Researcher: The site on this RTX toxin-activating lysine-acyltransferase mixes aromatic and aliphatic side chains with acidic groups and exposed backbone. A nanobody has to cover the greasy parts while replacing the water around the polar ones.

The target is: MKGEADVNHRRANEDIGAMVRFAGARPSHGGTSLARFSHALSFAHGLGQTKVFYNGFGQCTGFVVWALLVPDVERRVIRTKRLELHDFEWNEGDSLWIIDFLTRPGSLRPALEYMRDELFKDYRTVSYGRNRNGELVFKRAGRDSKSAFWSSAGDPSREGT

The starting nanobody is: QVQLVESGGGLVQAGGSLRLSCAASGSDFSINAVGWYRQAPGKQRELVAAITSTGLTYYADSVKGRFTISRDNAKNTVYLQMNSLKPGDTAVYYCNLQEQRGGRVVRYWGQGTQVTVSS

In silico complex, binder last:
């Protein structure tokens, strides 16, 4: 059983390290507190609410981190325009929120297809923020919408930062 | 199917200690998050403590420093050591297991165990 615990920690370190290295190379994350970012990734990973995408060479091509919010937390996030969660808030409810999602160019469509068809197949809506001219703007997209998040035909470059 | 069985509740005097146990079957809790919630009469259920699959812990402010959550993966069991108990800790305590299934979380609850702290 000691080997099982070692595998869990090693997997966590590999995934979290990949996400931190990938995000740290992006201008969008240049002002991010390392302490808060690494804590959030570690906690979300321990909940099973991260997915790192690796290519055939083992290189990280992107990742997604999500939360499952209750209405009260949703309202606070929307009201404050701050997507900051206390540890207990990450999975209290059933409303799917993308907390962070990054891919390199060329990997966005396969990641979105996996998220749509496999990872989040049981969800009808997704909520997420995007930066528009320095302001955080929240969107909620249903599967019957033309949102680039759910559409296989769209180019969501404006959403994949 | 997943089943959670709590044990270790009871009546204790203020300042005393209790150790709660939650044994899981039908799920490998070593890869899942596990928590303890409590509910006093007339109040909403509240999260008391949680432990992730990698051992990160959370504690409510009201119990921080007095309660300790831990897990024994070999026994598929999670524990809550409750020290320096106060009458305000009186509640039914519920074990909670959160199982990830393709981005969806499935939550399982135990039947609850009563903790009563007398003054």
């Amino acid at each position: 059983m000691k080997g099982e615990a070692d595998v869990n920690h090693r997997r966590a370190n590999e995934d979290i390290g990949a996400m931190v290295r990938f995000a740290g190379a992006r201008p969008s994350h240049g002002g991010t507190s390392l302490a808060r970012f690494s804590h959030a990734l570690s906690f979300a990973h321990g909940l099973g609410q991260t997915k790192v995408f690796y290519n055939g060479f083992g290189q990280c091509t992107g990742f997604v981190v999500w939360a499952l919010l209750v209405p009260d937390v949703e309202r606070r996030v929307i009201r404050t325009k701050r997507l900051e969660l206390h540890d207990f808030e990450w999975n209290e409810g059933d409303s799917l929120w993308i907390i962070d999602f990054l891919t390199r160019p060329g990997s966005l469509r396969p990641a979105l297809e996996y998220m749509r068809d496999e990872l989040f197949k049981d969800y009808r809506t997704v909520s997420y923020g995007r930066n528009r001219n320095g302001e955080l703007v929240f969107k909620r997209a249903g599967r019957d919408s033309k949102s680039a998040f759910w559409s296989s035909a769209g180019d969501p470059s404006r959403e994949g930062t | 199917q997943v089943q959670l069985v709590e044990s270790g509740g009871g009546l204790v005097q203020a300042g005393g200690s209790l150790r709660l146990s939650c044994a899981a079957s039908g799920s490998d809790f070593s890869i899942n998050a596990v928590g303890w919630y409590r509910q006093a009469p007339g109040k909403q259920r509240e999260l008391v403590a949680a432990i992730t699959s990698t051992g990160l812990t959370y504690y409510a402010d009201s119990v921080k420093g007095r309660f300790t959550i831990s897990r024994d993966n070999a026994k598929n069991t999670v524990y809550l050591q409750m020290n320096s108990l106060k009458p305000g800790d009186t509640a039914v305590y519920y074990c909670n297991l959160q199982e990830q299934r393709g981005g969806r979380v499935v939550r399982y609850w135990g039947q609850g165990t009563q903790v009563t702290v007398s003054s």

Numbering is sequential along each chain. Where does the nanobody sit?

Modeller: CDR1 lies by target E4 and N8, CDR2 covers F43, G46 and F88, and CDR3 reaches L47, L68, N91 to D94, and L119 to Y123. All structures and binding effects here are computed, with nothing measured. Each design is compared with its parent, the best one so far.

Researcher: What does T54N do in CDR2?

Modeller: It ranks level with the parent. Threonine's backbone hydrogen-bonds to target H9, whereas asparagine bonds to the backbone of S42 and rests against G46. One polar contact seems to pay for the other, and T54 stays.

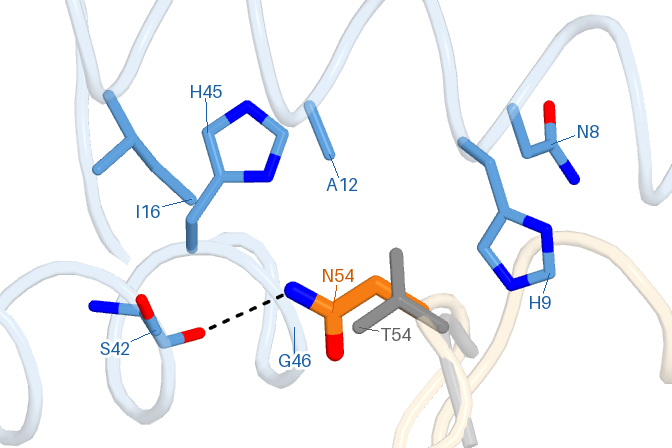
T54N near target H9, S42 and G46, with the old side chain gray, the new one orange and the target blue. These views use one predicted model apiece and draw its polar contacts as dashes; a bond that most other predictions lack is treated as absent in the text.

Researcher: And Y58W in CDR2, together with Q98Y and Q100M in CDR3?

Modeller: The modelled interface improves, making this the parent. W58 covers target D87 and F88, as tyrosine did. Q98 hydrogen-bonded to N91, while Y98 lies against L47 and N91 and bonds to Q49. M100 gives up glutamine's hydrogen bonds to Q49 and the L47 backbone, and nestles against G48, Q49 and W66. Binder N32 also meets target L47, and binder S53 loses its backbone-to-backbone bond with G46. More nonpolar burial may help, but this design cannot apportion the credit.

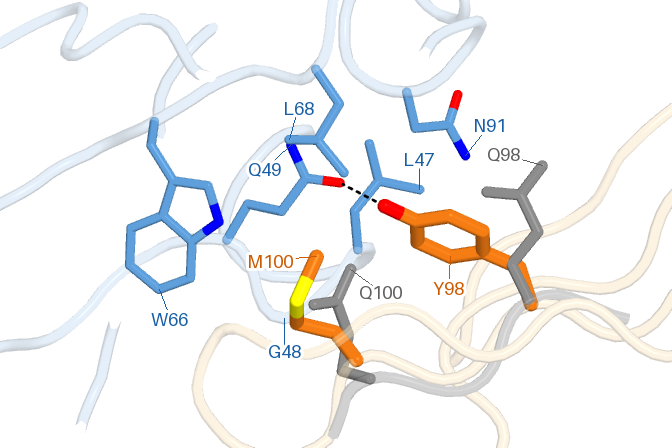
Q98Y and Q100M among target L47, G48, Q49, W66 and N91.

Researcher: What about V105D in CDR3?

Modeller: It comes out far behind in the prediction. Valine sits against target L68, and the aspartate version finds no reliable binding position. A carboxylate beside leucine would probably lose water with nothing to compensate.

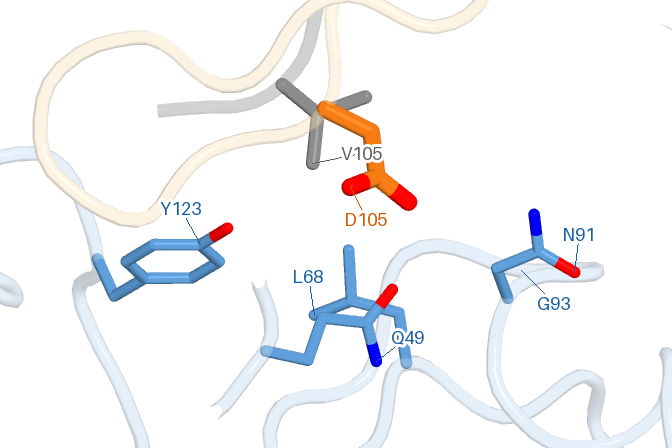
V105D overlaid on the parent's pose, near target L68 and Y123.

Researcher: Suppose we combine S53G, Y98N and R104L.

Modeller: That is expected to reduce affinity sharply, and the placement becomes uncertain. The substitutions remove S53's hydroxyl beside the target G46 backbone, Y98's ring against L47 and N91, and R104's salt bridge with D122. Any of these losses could be responsible.

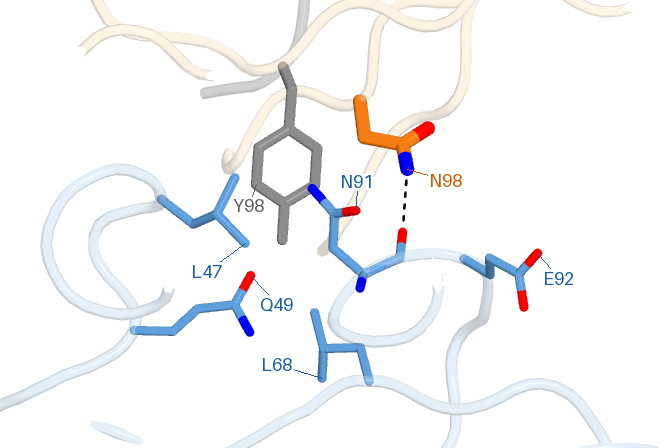
Y98N with target L47, Q49 and N91.

Researcher: How do N32V, T52K and G102S fare, one in each CDR?

Modeller: The predicted effect is strongly negative, with no dependable pose. In the parent, N32 contacts target L47, T52 fits against F43 and G46, and G102 only grazes G48, W66 and L119. A long, charged lysine may be hard to fit beside F43, though it is not tested alone.

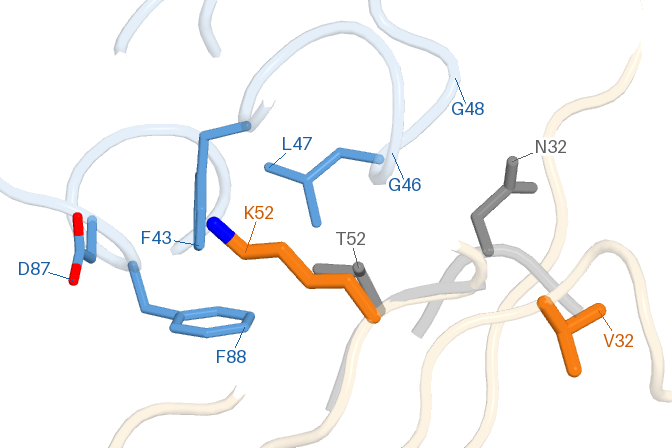
T52K and N32V superimposed on the parent's pose, by target F43, G46 and L47.

Researcher: And N32S alone, in CDR1?

Modeller: It ranks far higher and becomes the parent. Asparagine leaned on target L47, yet serine has no lasting target contact. Binder S53 regains its backbone-to-backbone bond with G46, while the binder's framework L47 loses touch with target F88. Perhaps the smaller side chain lets CDR2 settle, but the contacts hardly explain so large a gain.

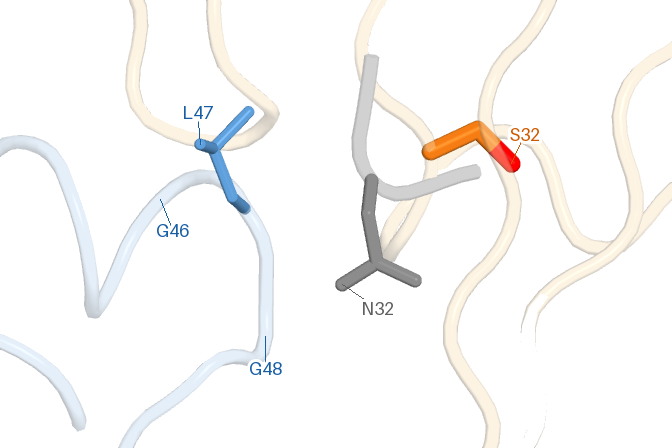
N32S near target G46, L47 and G48.

Researcher: What happens with Y98A?

Modeller: The modelled interface deteriorates badly. Tyrosine spans target L47, Q49 and N91 and hydrogen-bonds to Q49, whereas alanine yields no trustworthy complex. A methyl group presumably leaves that space unfilled.

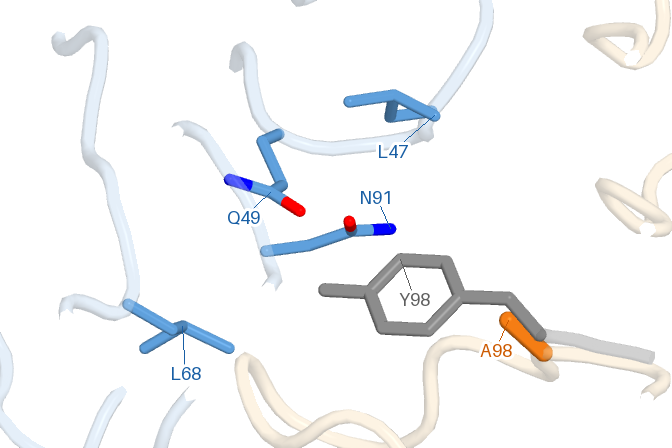
Y98A beside target L47, Q49 and N91.

Researcher: Now take S30W, S53W and R107Q together.

Modeller: They come out well behind in the prediction, without a convincing pose. In the parent, S30 lies against target E4 and bonds through its backbone to N8, and S53 bonds to G46. R107, in CDR3, forms a salt bridge with D94 and hydrogen-bonds to the N91 and G93 backbone. Tryptophans could crowd the serine positions, and glutamine lacks the charge, but these effects cannot be separated.

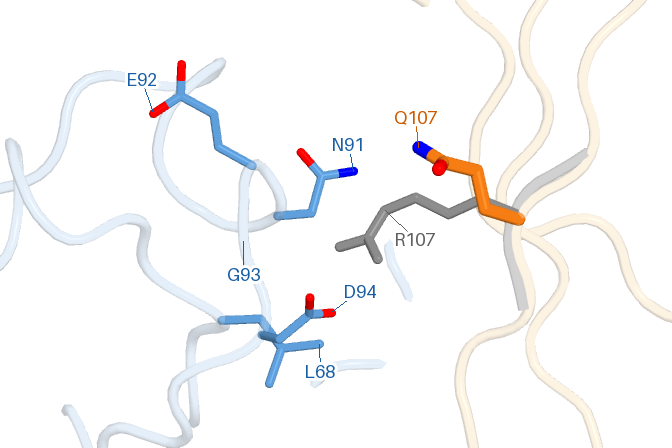
R107Q placed on the parent's pose, near target N91, G93 and D94.

Researcher: What if Y98Q restores the starting residue?

Modeller: This ranks much lower. Glutamine hydrogen-bonds to target N91 again, but tyrosine's packing and its bond to Q49 are gone, and added contact between binder R104 and target D122 does not compensate. This isolates tyrosine as a contributor in the present parent, probably through its broad ring and hydroxyl.

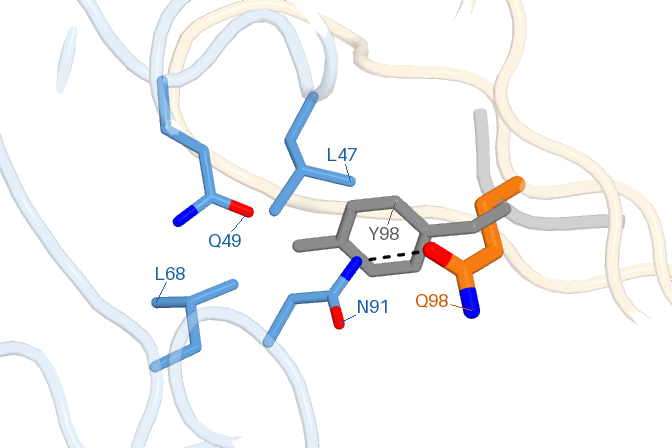
Y98Q facing target L47, Q49 and N91.

Researcher: How does R107K compare?

Modeller: A large drop in affinity is expected, and the model cannot place the nanobody with confidence. Lysine keeps the charge, but arginine's flat guanidinium can engage target D94 and the N91 and G93 backbone at once. That reach and spread of hydrogen-bond donors seem to matter.

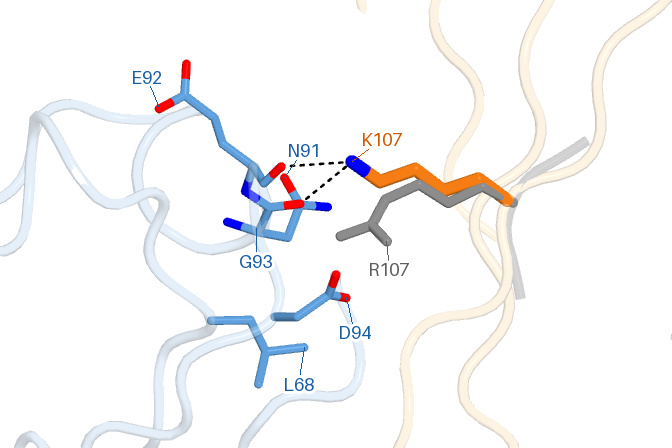
R107K with target N91, G93 and D94.

Researcher: And G102D, in CDR3?

Modeller: The predicted effect is neutral, so the parent stands. Glycine skims target G48, W66 and L119, and aspartate only brushes Y114, E118 and L119. Binder G103 loses its backbone bond to L119 at no evident net cost. The charge probably stays mostly in water.

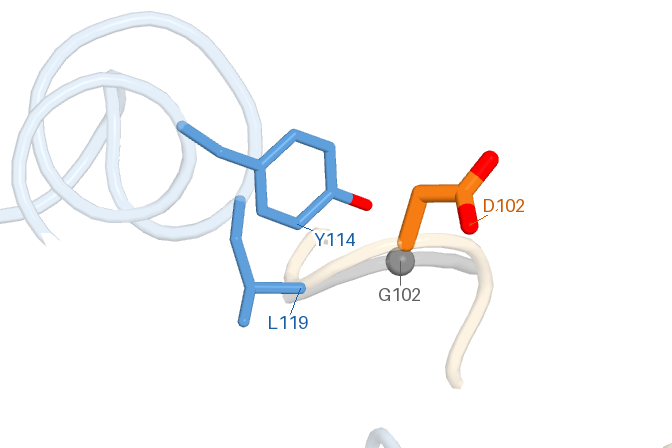
G102D near target Y114 and L119.

Researcher: What does V105W give?

Modeller: It ranks far lower, and the nanobody adopts a different pose. Where valine touched target L68, tryptophan lies on F43, G46 and L47, with a backbone bond to G46. The ring may be too large for the original spot, so its new contacts belong to a poorer arrangement.

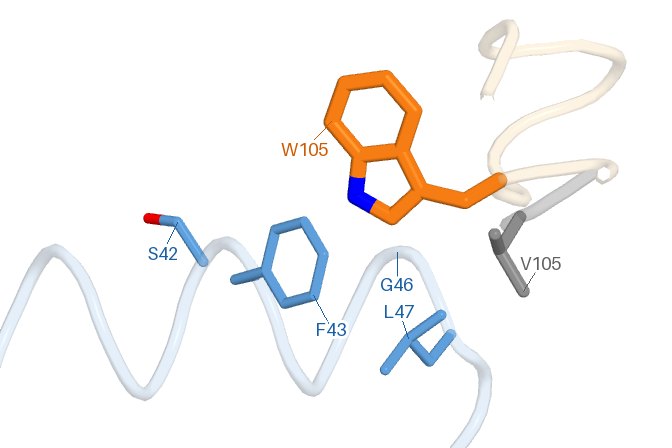
V105W by target F43, G46 and L47, with the parent laid onto the variant's pose.

Researcher: And V105P?

Modeller: This comes out ahead in the prediction and is the new parent. Proline keeps valine's contact with target L68, and neighbouring binder R104 gains packing against D122. Proline is compact and nonpolar, and may also hold the loop in a suitable shape.

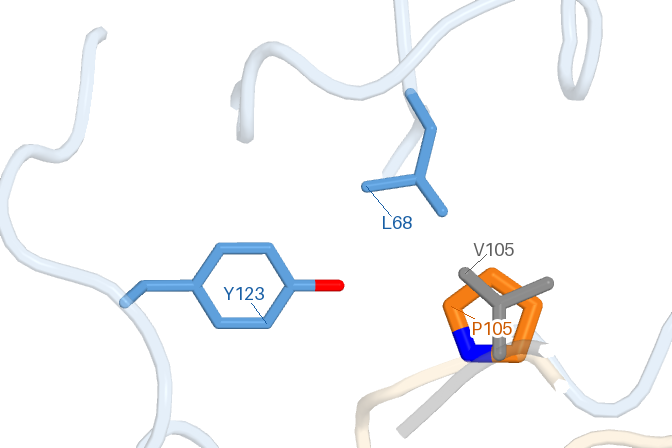
V105P next to target L68 and Y123.

Researcher: What about Y98P?

Modeller: The modelled interface deteriorates severely, leaving no credible pose. Proline cannot reproduce tyrosine's reach across target L47, Q49 and N91 or its bond to Q49, and it may distort the backbone too.

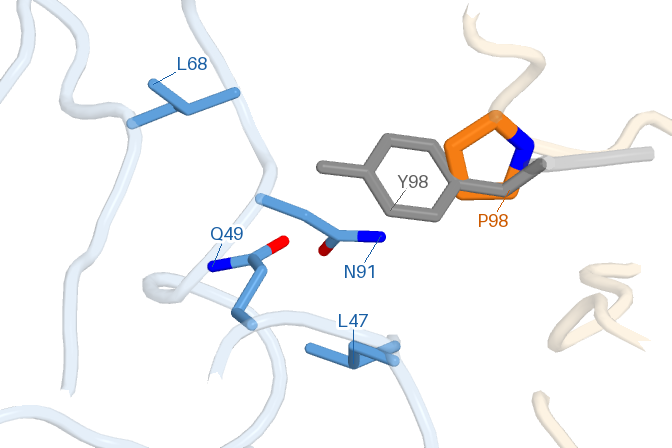
Y98P mapped onto the parent's pose, beside target L47, Q49 and N91.

Researcher: How does G103A do in CDR3?

Modeller: Expected affinity is about unchanged, and glycine stays. Alanine keeps the backbone hydrogen bond to target Y123 but trades the one to L119 for packing against W66, L119 and F120. Binder Y98 also loses its packing on Q49. The gains and losses appear to cancel.

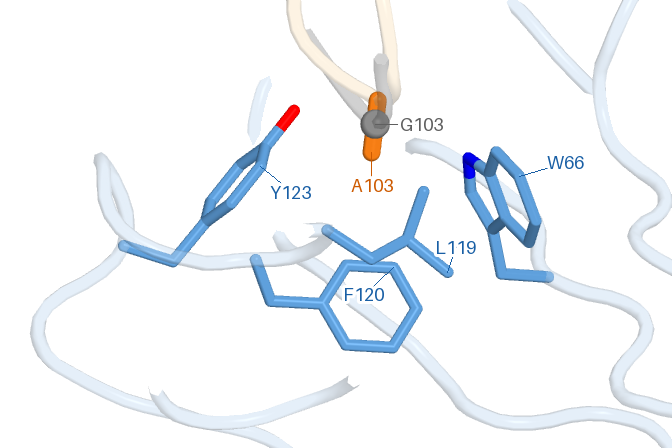
G103A among target W66, L119, F120 and Y123.

Researcher: And S53T with G103D and R107S?

Modeller: The predicted effect is heavily negative, and no pose is reliable. Threonine adds a branch where S53 bonds to target G46. Aspartate brings charge near nonpolar residues, where G103 bonds to L119 and Y123. Serine lacks R107's charge and reach toward D94. Losing arginine might suffice, given R107K, but the others may contribute.

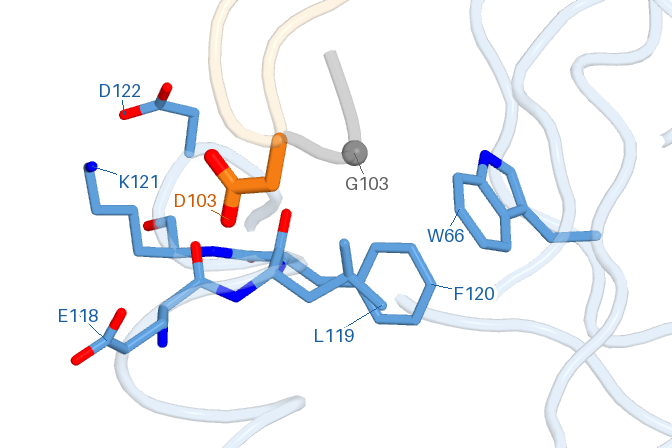
G103D set on the parent's pose, near target W66, L119, F120 and D122.

Researcher: Which design leads overall?

Modeller: The one carrying N32S, Y58W, Q98Y, Q100M and V105P. It ranks far above the start and has a confidently predicted interface.

Its sequence is: QVQLVESGGGLVQAGGSLRLSCAASGSDFSISAVGWYRQAPGKQRELVAAITSTGLTWYADSVKGRFTISRDNAKNTVYLQMNSLKPGDTAVYYCNLYEMRGGRPVRYWGQGTQVTVSS

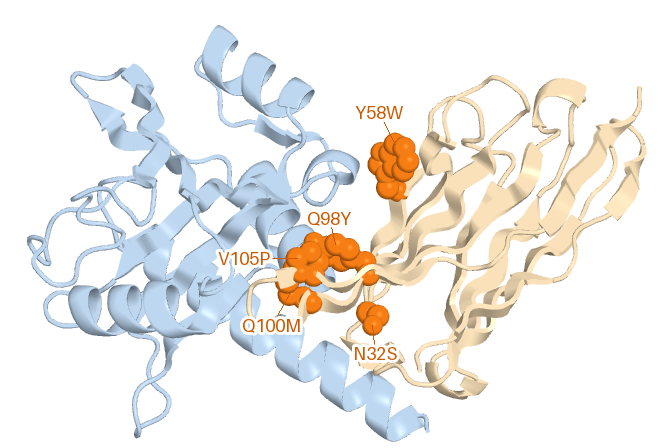
The final complex, with the target pale blue, the binder pale orange and the substituted side chains as orange spheres.

Researcher: What does this target want from a binder?

Modeller: The predictions favor tyrosine at binder position 98, across target L47, Q49 and N91, and arginine at 107, against D94 and the nearby backbone. They favor a compact nonpolar residue at 105 beside L68, with proline the best tried, and serine over asparagine at 32.

Binder T52 and L56 cover target F43, S53 bonds to G46, W58 covers F88, M100 meets W66 and R104 meets D122, though their individual worth is untested. Positions 54, 102 and 103 each tolerate the single substitution tried. The predictions argue against losing the ring at 98, replacing arginine at 107 even with lysine, and putting an acidic or bulky side chain at 105.